Biochemist: The target is a bacterial 4Fe-4S dicluster domain-containing protein: MRKVLIAKYMSRCMGCMSCMFACARRVRKSLSVAKSAIRIKTKGGYSSGNMVADHCLGCEEPPCIPFCPEGALVKRKNGGIILKPDLCNGCKKCIEGCPVRAIFWDEEKKLPIFCIHCGNCVEFCPHKCLEIGEI

The starting design is a 72-residue minibinder: PATQPDIIFLMLLQIEGIPPESNPYYDKLSTELLKRLLRYAKEDIAEGPGIDYDGYDEKEKEVIEKVLKSRA

Predicted complex (target, then binder):
């Protein structure tokens, strides 16, 4: 049973960015949304009104893992992946391995950024767009 | 759930260059939010990703514990 972030109610999203600020602090001790593991964007442009959240899906068989030549990404037993930062060489190949493009890059640390399914963003969404769910 | 003031003060915690022990904004966070942050800090100390933030999690844990004790 996997407990993962699910962007179930994105029609409620107003684009306030609180989830991204909370996430950047949680995963990288940063104020910058460039360090967030969840990214909010419009689908079809601003006028569409459709908001989507890009984040790691917590795949049962993560396709990104074989893209890492150094073995720095390992399967998390409850879904998704874990980084071993001491093994990462900074090659960015894991980014190409994610079919939903949910691995981002920390240019300061030279490490990948991805959702760890902690649920901090859920707490900070005033419109309840996000949840931790079982799949 | 976090309130609007909580997100503002959470962001203020991350003003660059201010370590947890010198940060005046922990006292402004709700008790509920402080308990969540304490849990995350303890988790990262125990099984964190090994990214070096100059002992940030240990310093944050101590500050939060002091604030929570003062509210007990």

How does it sit?

Structural biologist: Its first helix lays Ile7, Leu10 and Met11 across a patch including target Phe21, Ala22, Leu31 and Phe124, with binder Gln14 hydrogen-bonding alongside. Its third and fourth helices form salt bridges with target Arg25, Arg26, Lys29 and Glu123. All structures and outcomes here are computed estimates, not measurements. Each step is compared with the best design so far, the parent sequence.

Biochemist: What affinity change is expected from R36L+I51V?

Structural biologist: A predicted decrease. Leu36, in the third helix, touches target Glu123 and Phe124 but cannot keep arginine's salt bridge to Glu123. The smaller loop residue Val51 leaves target Pro85 and Leu111 and only grazes Ile116. Either loss could matter.

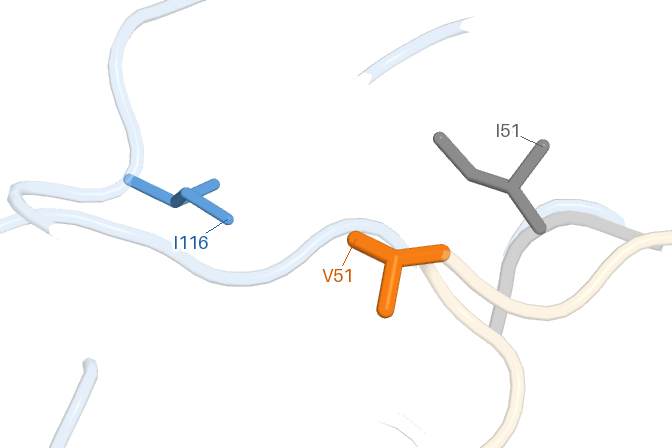
I51V near target Ile116, with the old binder overlaid on the new pose; old side chains are gray, new ones orange and target residues blue. Here and below, any dashes link polar atoms that lie close in one sampled model; the text goes by what most predictions agree on, which may be fewer bonds.

Biochemist: Is it a worse binder after L13D+P49A?

Structural biologist: Yes, it is predicted to bind worse, and its placement becomes uncertain. Binder Leu13 only brushes target Arg25, and Pro49 only brushes Leu83 and Pro85, so contacts explain little. Aspartate may unsettle the first helix, or alanine loosen the loop.

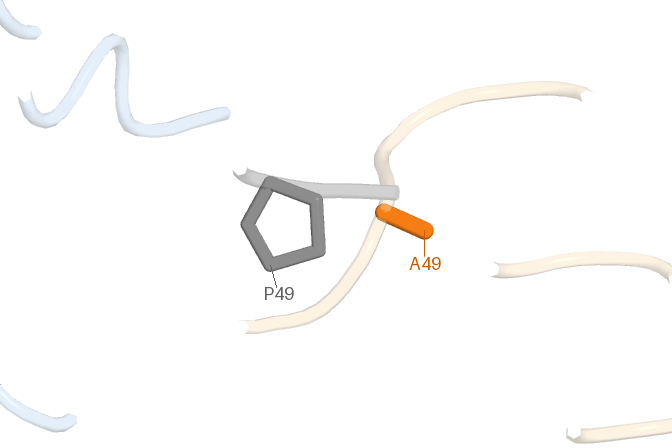
P49A overlaid on the earlier pose, with no target residue close enough to draw.

Biochemist: Is binding enhanced by L10Y+I51Y?

Structural biologist: Yes, enhanced in the prediction. Tyr10 keeps leucine's contacts with target Ala22, Arg25 and Phe124, adding hydrogen bonds to Asn120 and the Ala22 backbone. Tyr51 stays against target Pro85 and bonds to the Leu83 backbone. Tyrosine offers both a packing ring and a polar tip, which may help at either site. Both swaps enter the parent sequence.

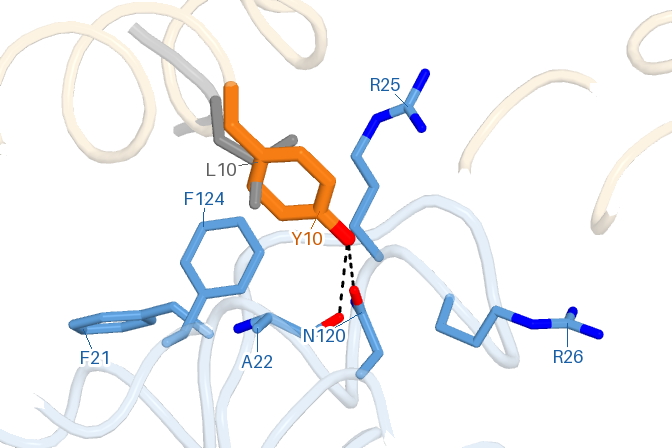
L10Y among target Ala22, Arg25, Asn120 and Phe124.

Biochemist: How does R36H+E43L compare with that parent?

Structural biologist: It is modelled to bind much more weakly. His36 still reaches target Asn120 and Glu123 but lacks the salt bridge, while Leu43, also in the third helix, gives up glutamate's bridge to target Arg26. Binder Tyr10 loses its Asn120 bond too. The missing charge pairs probably cost most.

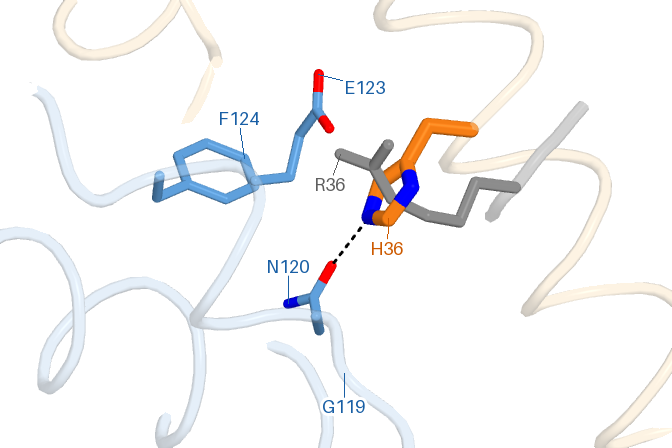
R36H beside target Asn120, Glu123 and Phe124.

Biochemist: Could P1I+Q14M cost the binder some grip?

Structural biologist: Yes, the predicted grip loosens greatly. Ile1 makes firmer contact with target Glu123 and Lys128 than proline does. Met14 still lies against target Arg25, Lys29 and Leu31, but lacks glutamine's hydrogen bonds to Arg25 and the Lys29 backbone. That suggests bulk cannot replace the amide.

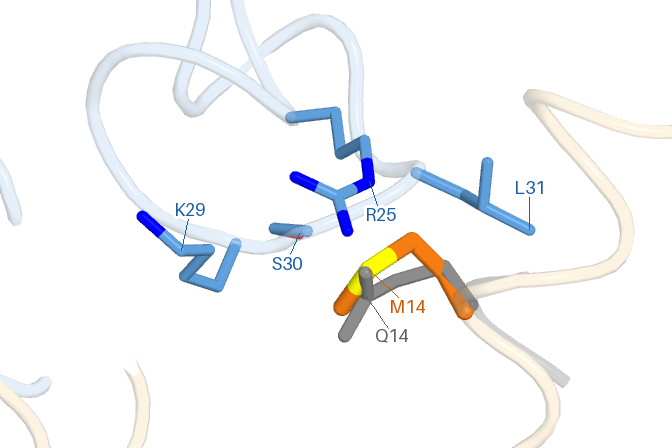
Q14M among target Arg25, Lys29, Ser30 and Leu31.

Biochemist: Does it bind better with L33V+D44F?

Structural biologist: No, far worse by prediction, with no reliable placement. In the parent, Leu33 rests against target Phe124 and Asp44 pairs with target Arg26. Valine is shorter and less suited to a helix, and phenylalanine removes the charge; either might be responsible.

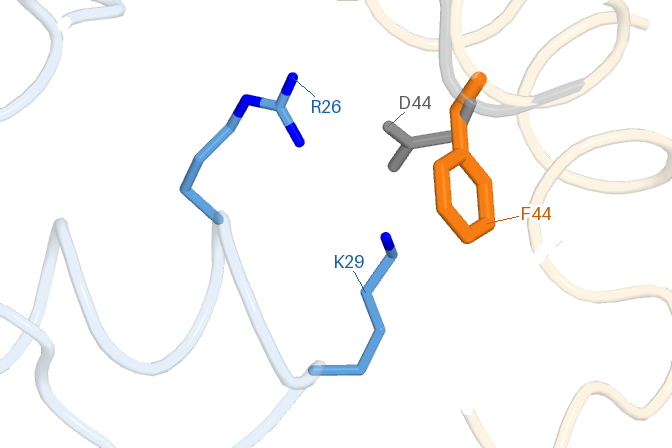
D44F overlaid on the earlier pose, near target Arg26 and Lys29.

Biochemist: What should Y10V+E60W do to affinity?

Structural biologist: A large decrease is expected, and the binding geometry is unresolved. Valine lacks the ring and hydroxyl that Tyr10 uses around target Ala22, Asn120 and Phe124. Tryptophan cannot replace the fourth helix's salt bridge from Glu60 to target Arg25.

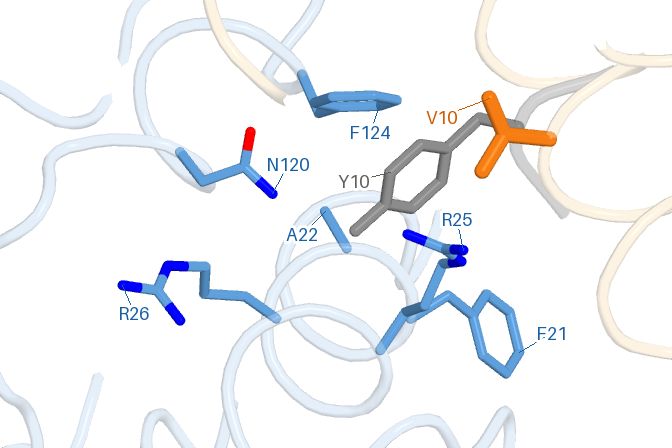
Y10V overlaid on the earlier pose, near target Ala22, Arg25, Asn120 and Phe124.

Biochemist: Is binding worse after L13Q+R36V?

Structural biologist: Yes, much worse as computed, again without a trustworthy pose. The parent's Leu13 leans against target Arg25, while Arg36 bonds to target Asn120 and Glu123. Every replacement of Arg36 has fared badly, suggesting its long, charged side chain matters, though each comes with another swap.

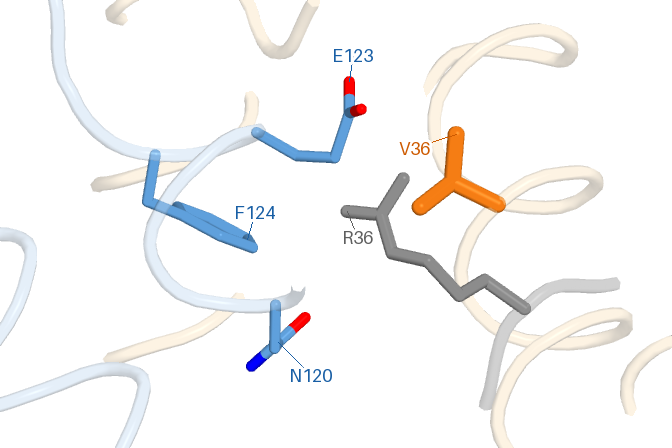
R36V with target Asn120, Glu123 and Phe124.

Biochemist: Does E32K+Y40F enhance binding?

Structural biologist: Yes, the model has it enhanced. In the third helix, Glu32 sits near the like-charged target Glu123, and lysine turns that repulsion into a salt bridge. Phe40 keeps tyrosine's contacts with target Arg26, Cys118 and Asn120. The charge reversal is the likelier cause, though it is not isolated. Both swaps are kept.

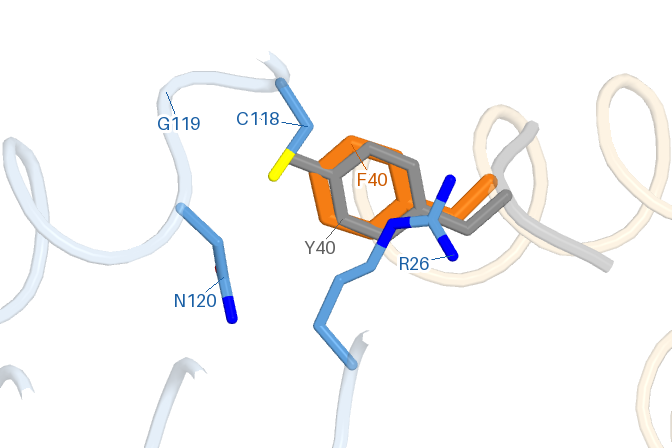
Y40F against target Arg26, Cys118 and Asn120.

Biochemist: How does I7M+S70E compare?

Structural biologist: It is predicted to bind about as the parent does. Met7 keeps isoleucine's contact with target Phe124 and adds Ser18, while binder Tyr26 loses a hydrogen bond to target Arg25. Position 70, in the fourth helix, stays clear of the target. The parent sequence stands.

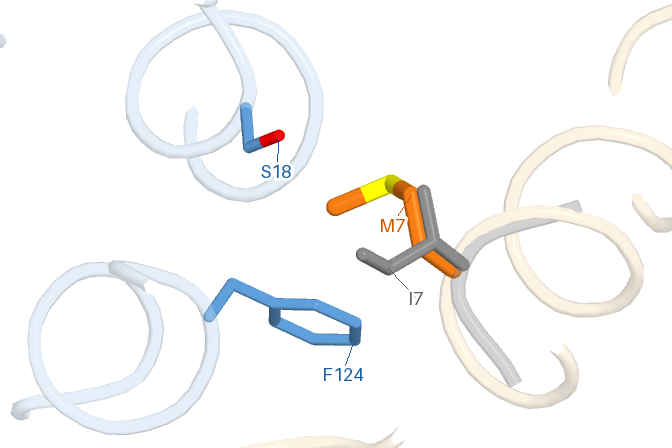
I7M near target Ser18 and Phe124.

Biochemist: Could I15L+D52Y weaken the grip?

Structural biologist: Yes, the modelled grip loosens. Neither original residue has a lasting target contact. Leu15, in the first helix, now meets target Leu31, and loop residue Tyr52 meets target Val27 and Ile116. These added contacts do not explain the decline.

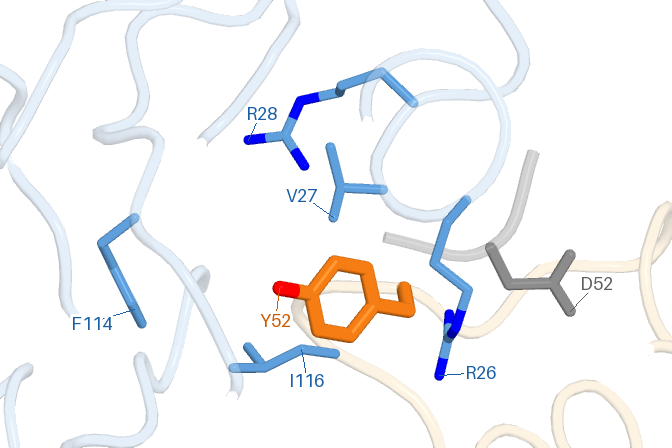
D52Y near target Val27 and Ile116, with the old binder overlaid on the new pose.

Biochemist: Is binding better with D52Y+V67I?

Structural biologist: No, it is predicted to be worse. Neither position 52 nor position 67, in the fourth helix, engages the target steadily before or after, so the interface offers no explanation.

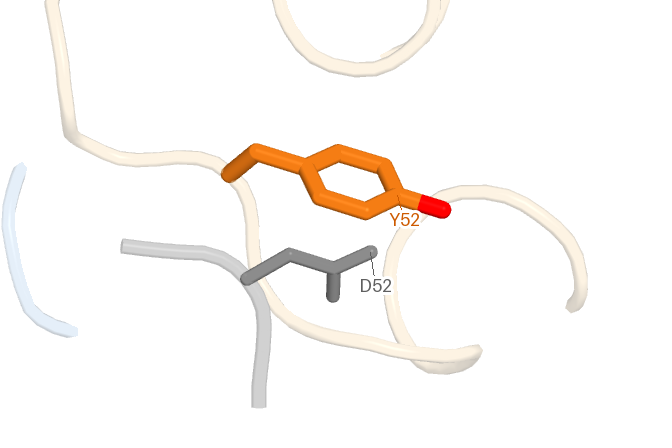
D52Y, with no target residue close enough to draw.

Biochemist: What affinity change is expected for Q14A+A46E?

Structural biologist: A decrease, by prediction. Ala14 touches target Ser30 and Leu31 but loses glutamine's hydrogen bonds to Arg25 and Lys29, the probable cause. Position 46, in the third helix, remains off the interface, and a new bond from binder Tyr10 to the target Arg26 backbone apparently cannot compensate.

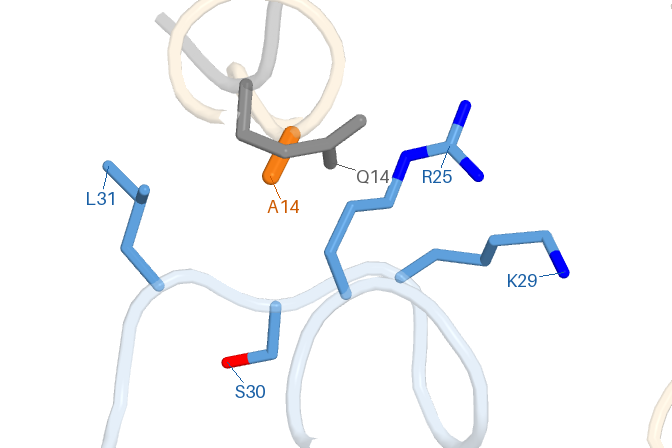
Q14A with target Arg25, Lys29, Ser30 and Leu31.

Biochemist: Is it a worse binder with Q14A+I15L?

Structural biologist: Yes, worse in the model. Glutamine's hydrogen bonds vanish again, and Leu15 merely skims target Leu31. Binder Tyr10 again gains the backbone bond, but Lys32 loses its bridge to target Glu123. Slight hydrophobic contact seems a poor trade for those polar links.

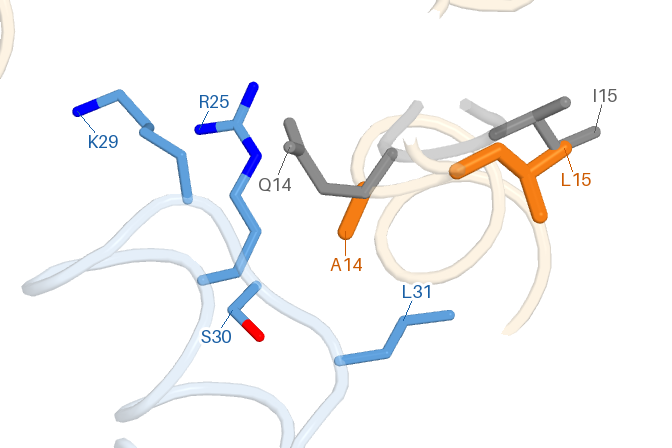
Q14A+I15L near target Arg25, Lys29, Ser30 and Leu31.

Biochemist: Is binding enhanced by Y10L+L13I?

Structural biologist: No, it is predicted to diminish. Leu10 still touches target Arg25 and Phe124 but cannot hydrogen-bond to Ala22 or Asn120. The branched Ile13 hardly reaches Arg25, and binder Tyr26 loses its bond there. This supports tyrosine at position 10 without isolating it.

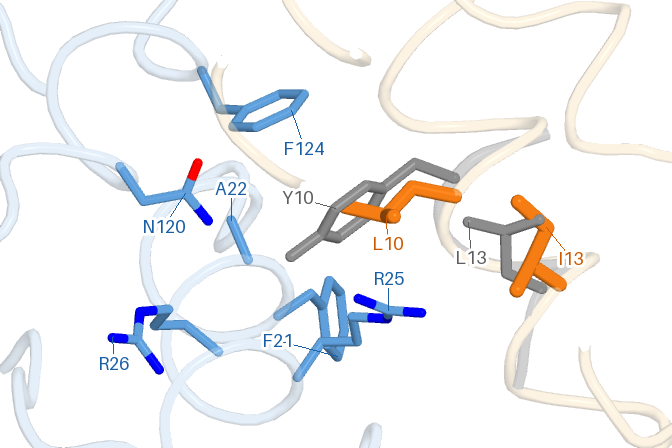
Y10L+L13I near target Ala22, Arg25, Asn120 and Phe124.

Biochemist: How does Y51E+S70E compare with the parent?

Structural biologist: Weaker binding is expected. Tyr51, which in this parent lies against target Arg28, gives way to a glutamate touching target Lys109 and Leu111 without forming a salt bridge. S70E again makes no steady contact and was in an earlier neutral pair, so losing the ring is the likelier cause.

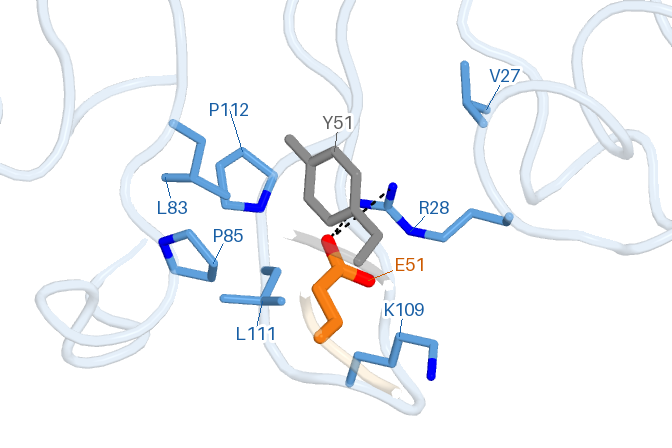
Y51E among target Arg28, Lys109 and Leu111.

Biochemist: Could L33M+D52Y cost some grip?

Structural biologist: No, the predicted grip tightens, and both swaps carry forward. Met33 contacts target Phe124 as leucine does, and Tyr52 has no steady partner. Binder Ala2 and Tyr26 even lose contacts, so the gain is not evident from the interface. Since D52Y also appears in pairs that fare worse, a better fit by flexible methionine is plausible, but unproven.

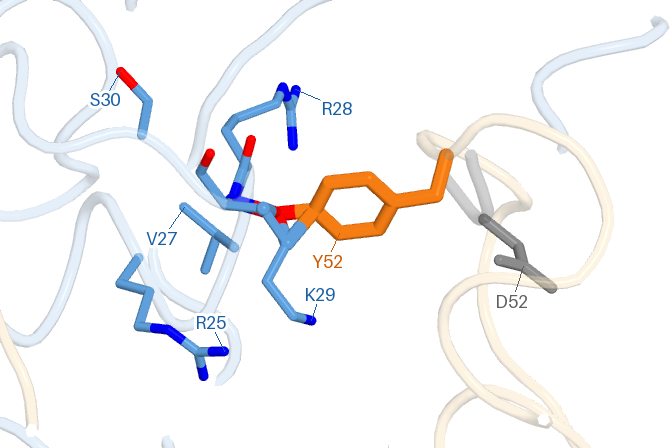
D52Y with target Arg25, Val27, Arg28 and Lys29.

Biochemist: Does this parent bind better with Q14A+I15L?

Structural biologist: No, worse again in the prediction. Ala14 touches target Arg25, Ser30 and Leu31 but loses the hydrogen bonds. Ile15 now sits against target Leu31, and leucine weakens that contact. Binder Tyr26 regains its bond to target Arg25, apparently too little to compensate.

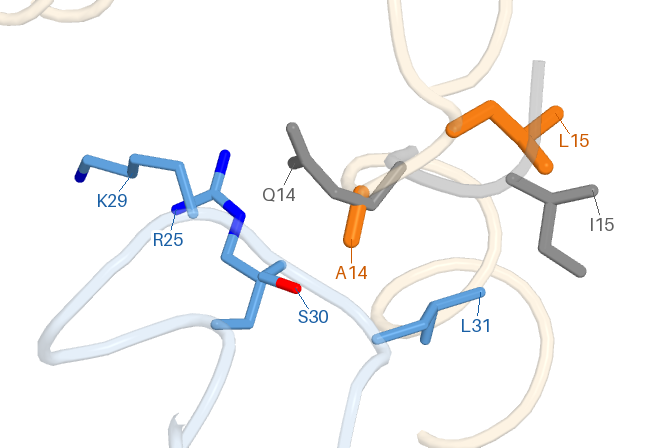
Q14A+I15L beside target Arg25, Lys29, Ser30 and Leu31.

Biochemist: Which design is best overall?

Structural biologist: The one carrying L10Y+E32K+L33M+Y40F+I51Y+D52Y, predicted to bind far better than the start, with a confidently modelled interface: PATQPDIIFYMLLQIEGIPPESNPYYDKLSTKMLKRLLRFAKEDIAEGPGYYYDGYDEKEKEVIEKVLKSRA

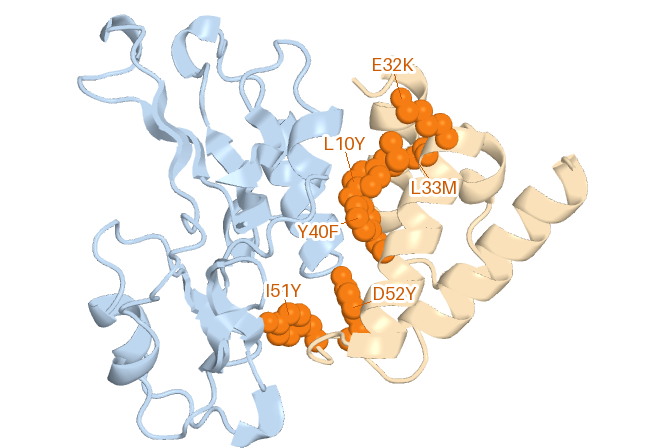
The final complex, target pale blue and binder pale orange, with side chains that differ from the start as orange spheres.

Biochemist: What does this target want from a binder?

Structural biologist: The predictions favor a hydrophobic center with well-placed polar groups. Binder positions 7, 11 and 33 supply nonpolar side chains for target Phe21, Leu31 and Phe124, and Leu13 leans on target Arg25. Tyrosine at 10 both packs and hydrogen-bonds, glutamine at 14 ties down target Arg25 and Lys29, and aromatic rings suit 40 and 51.

Around that center they favor complementary charges: binder Lys32 and Arg36 for target Glu123, Glu43 and Asp44 for target Arg26, Asp57 for target Lys29, and Glu60 for target Arg25. Because the swaps come in pairs, these preferences are inferences. The predictions argue against an acid at 32, against replacing Gln14 or the charge pairs with nonpolar residues, and against assuming that more contact always improves predicted affinity.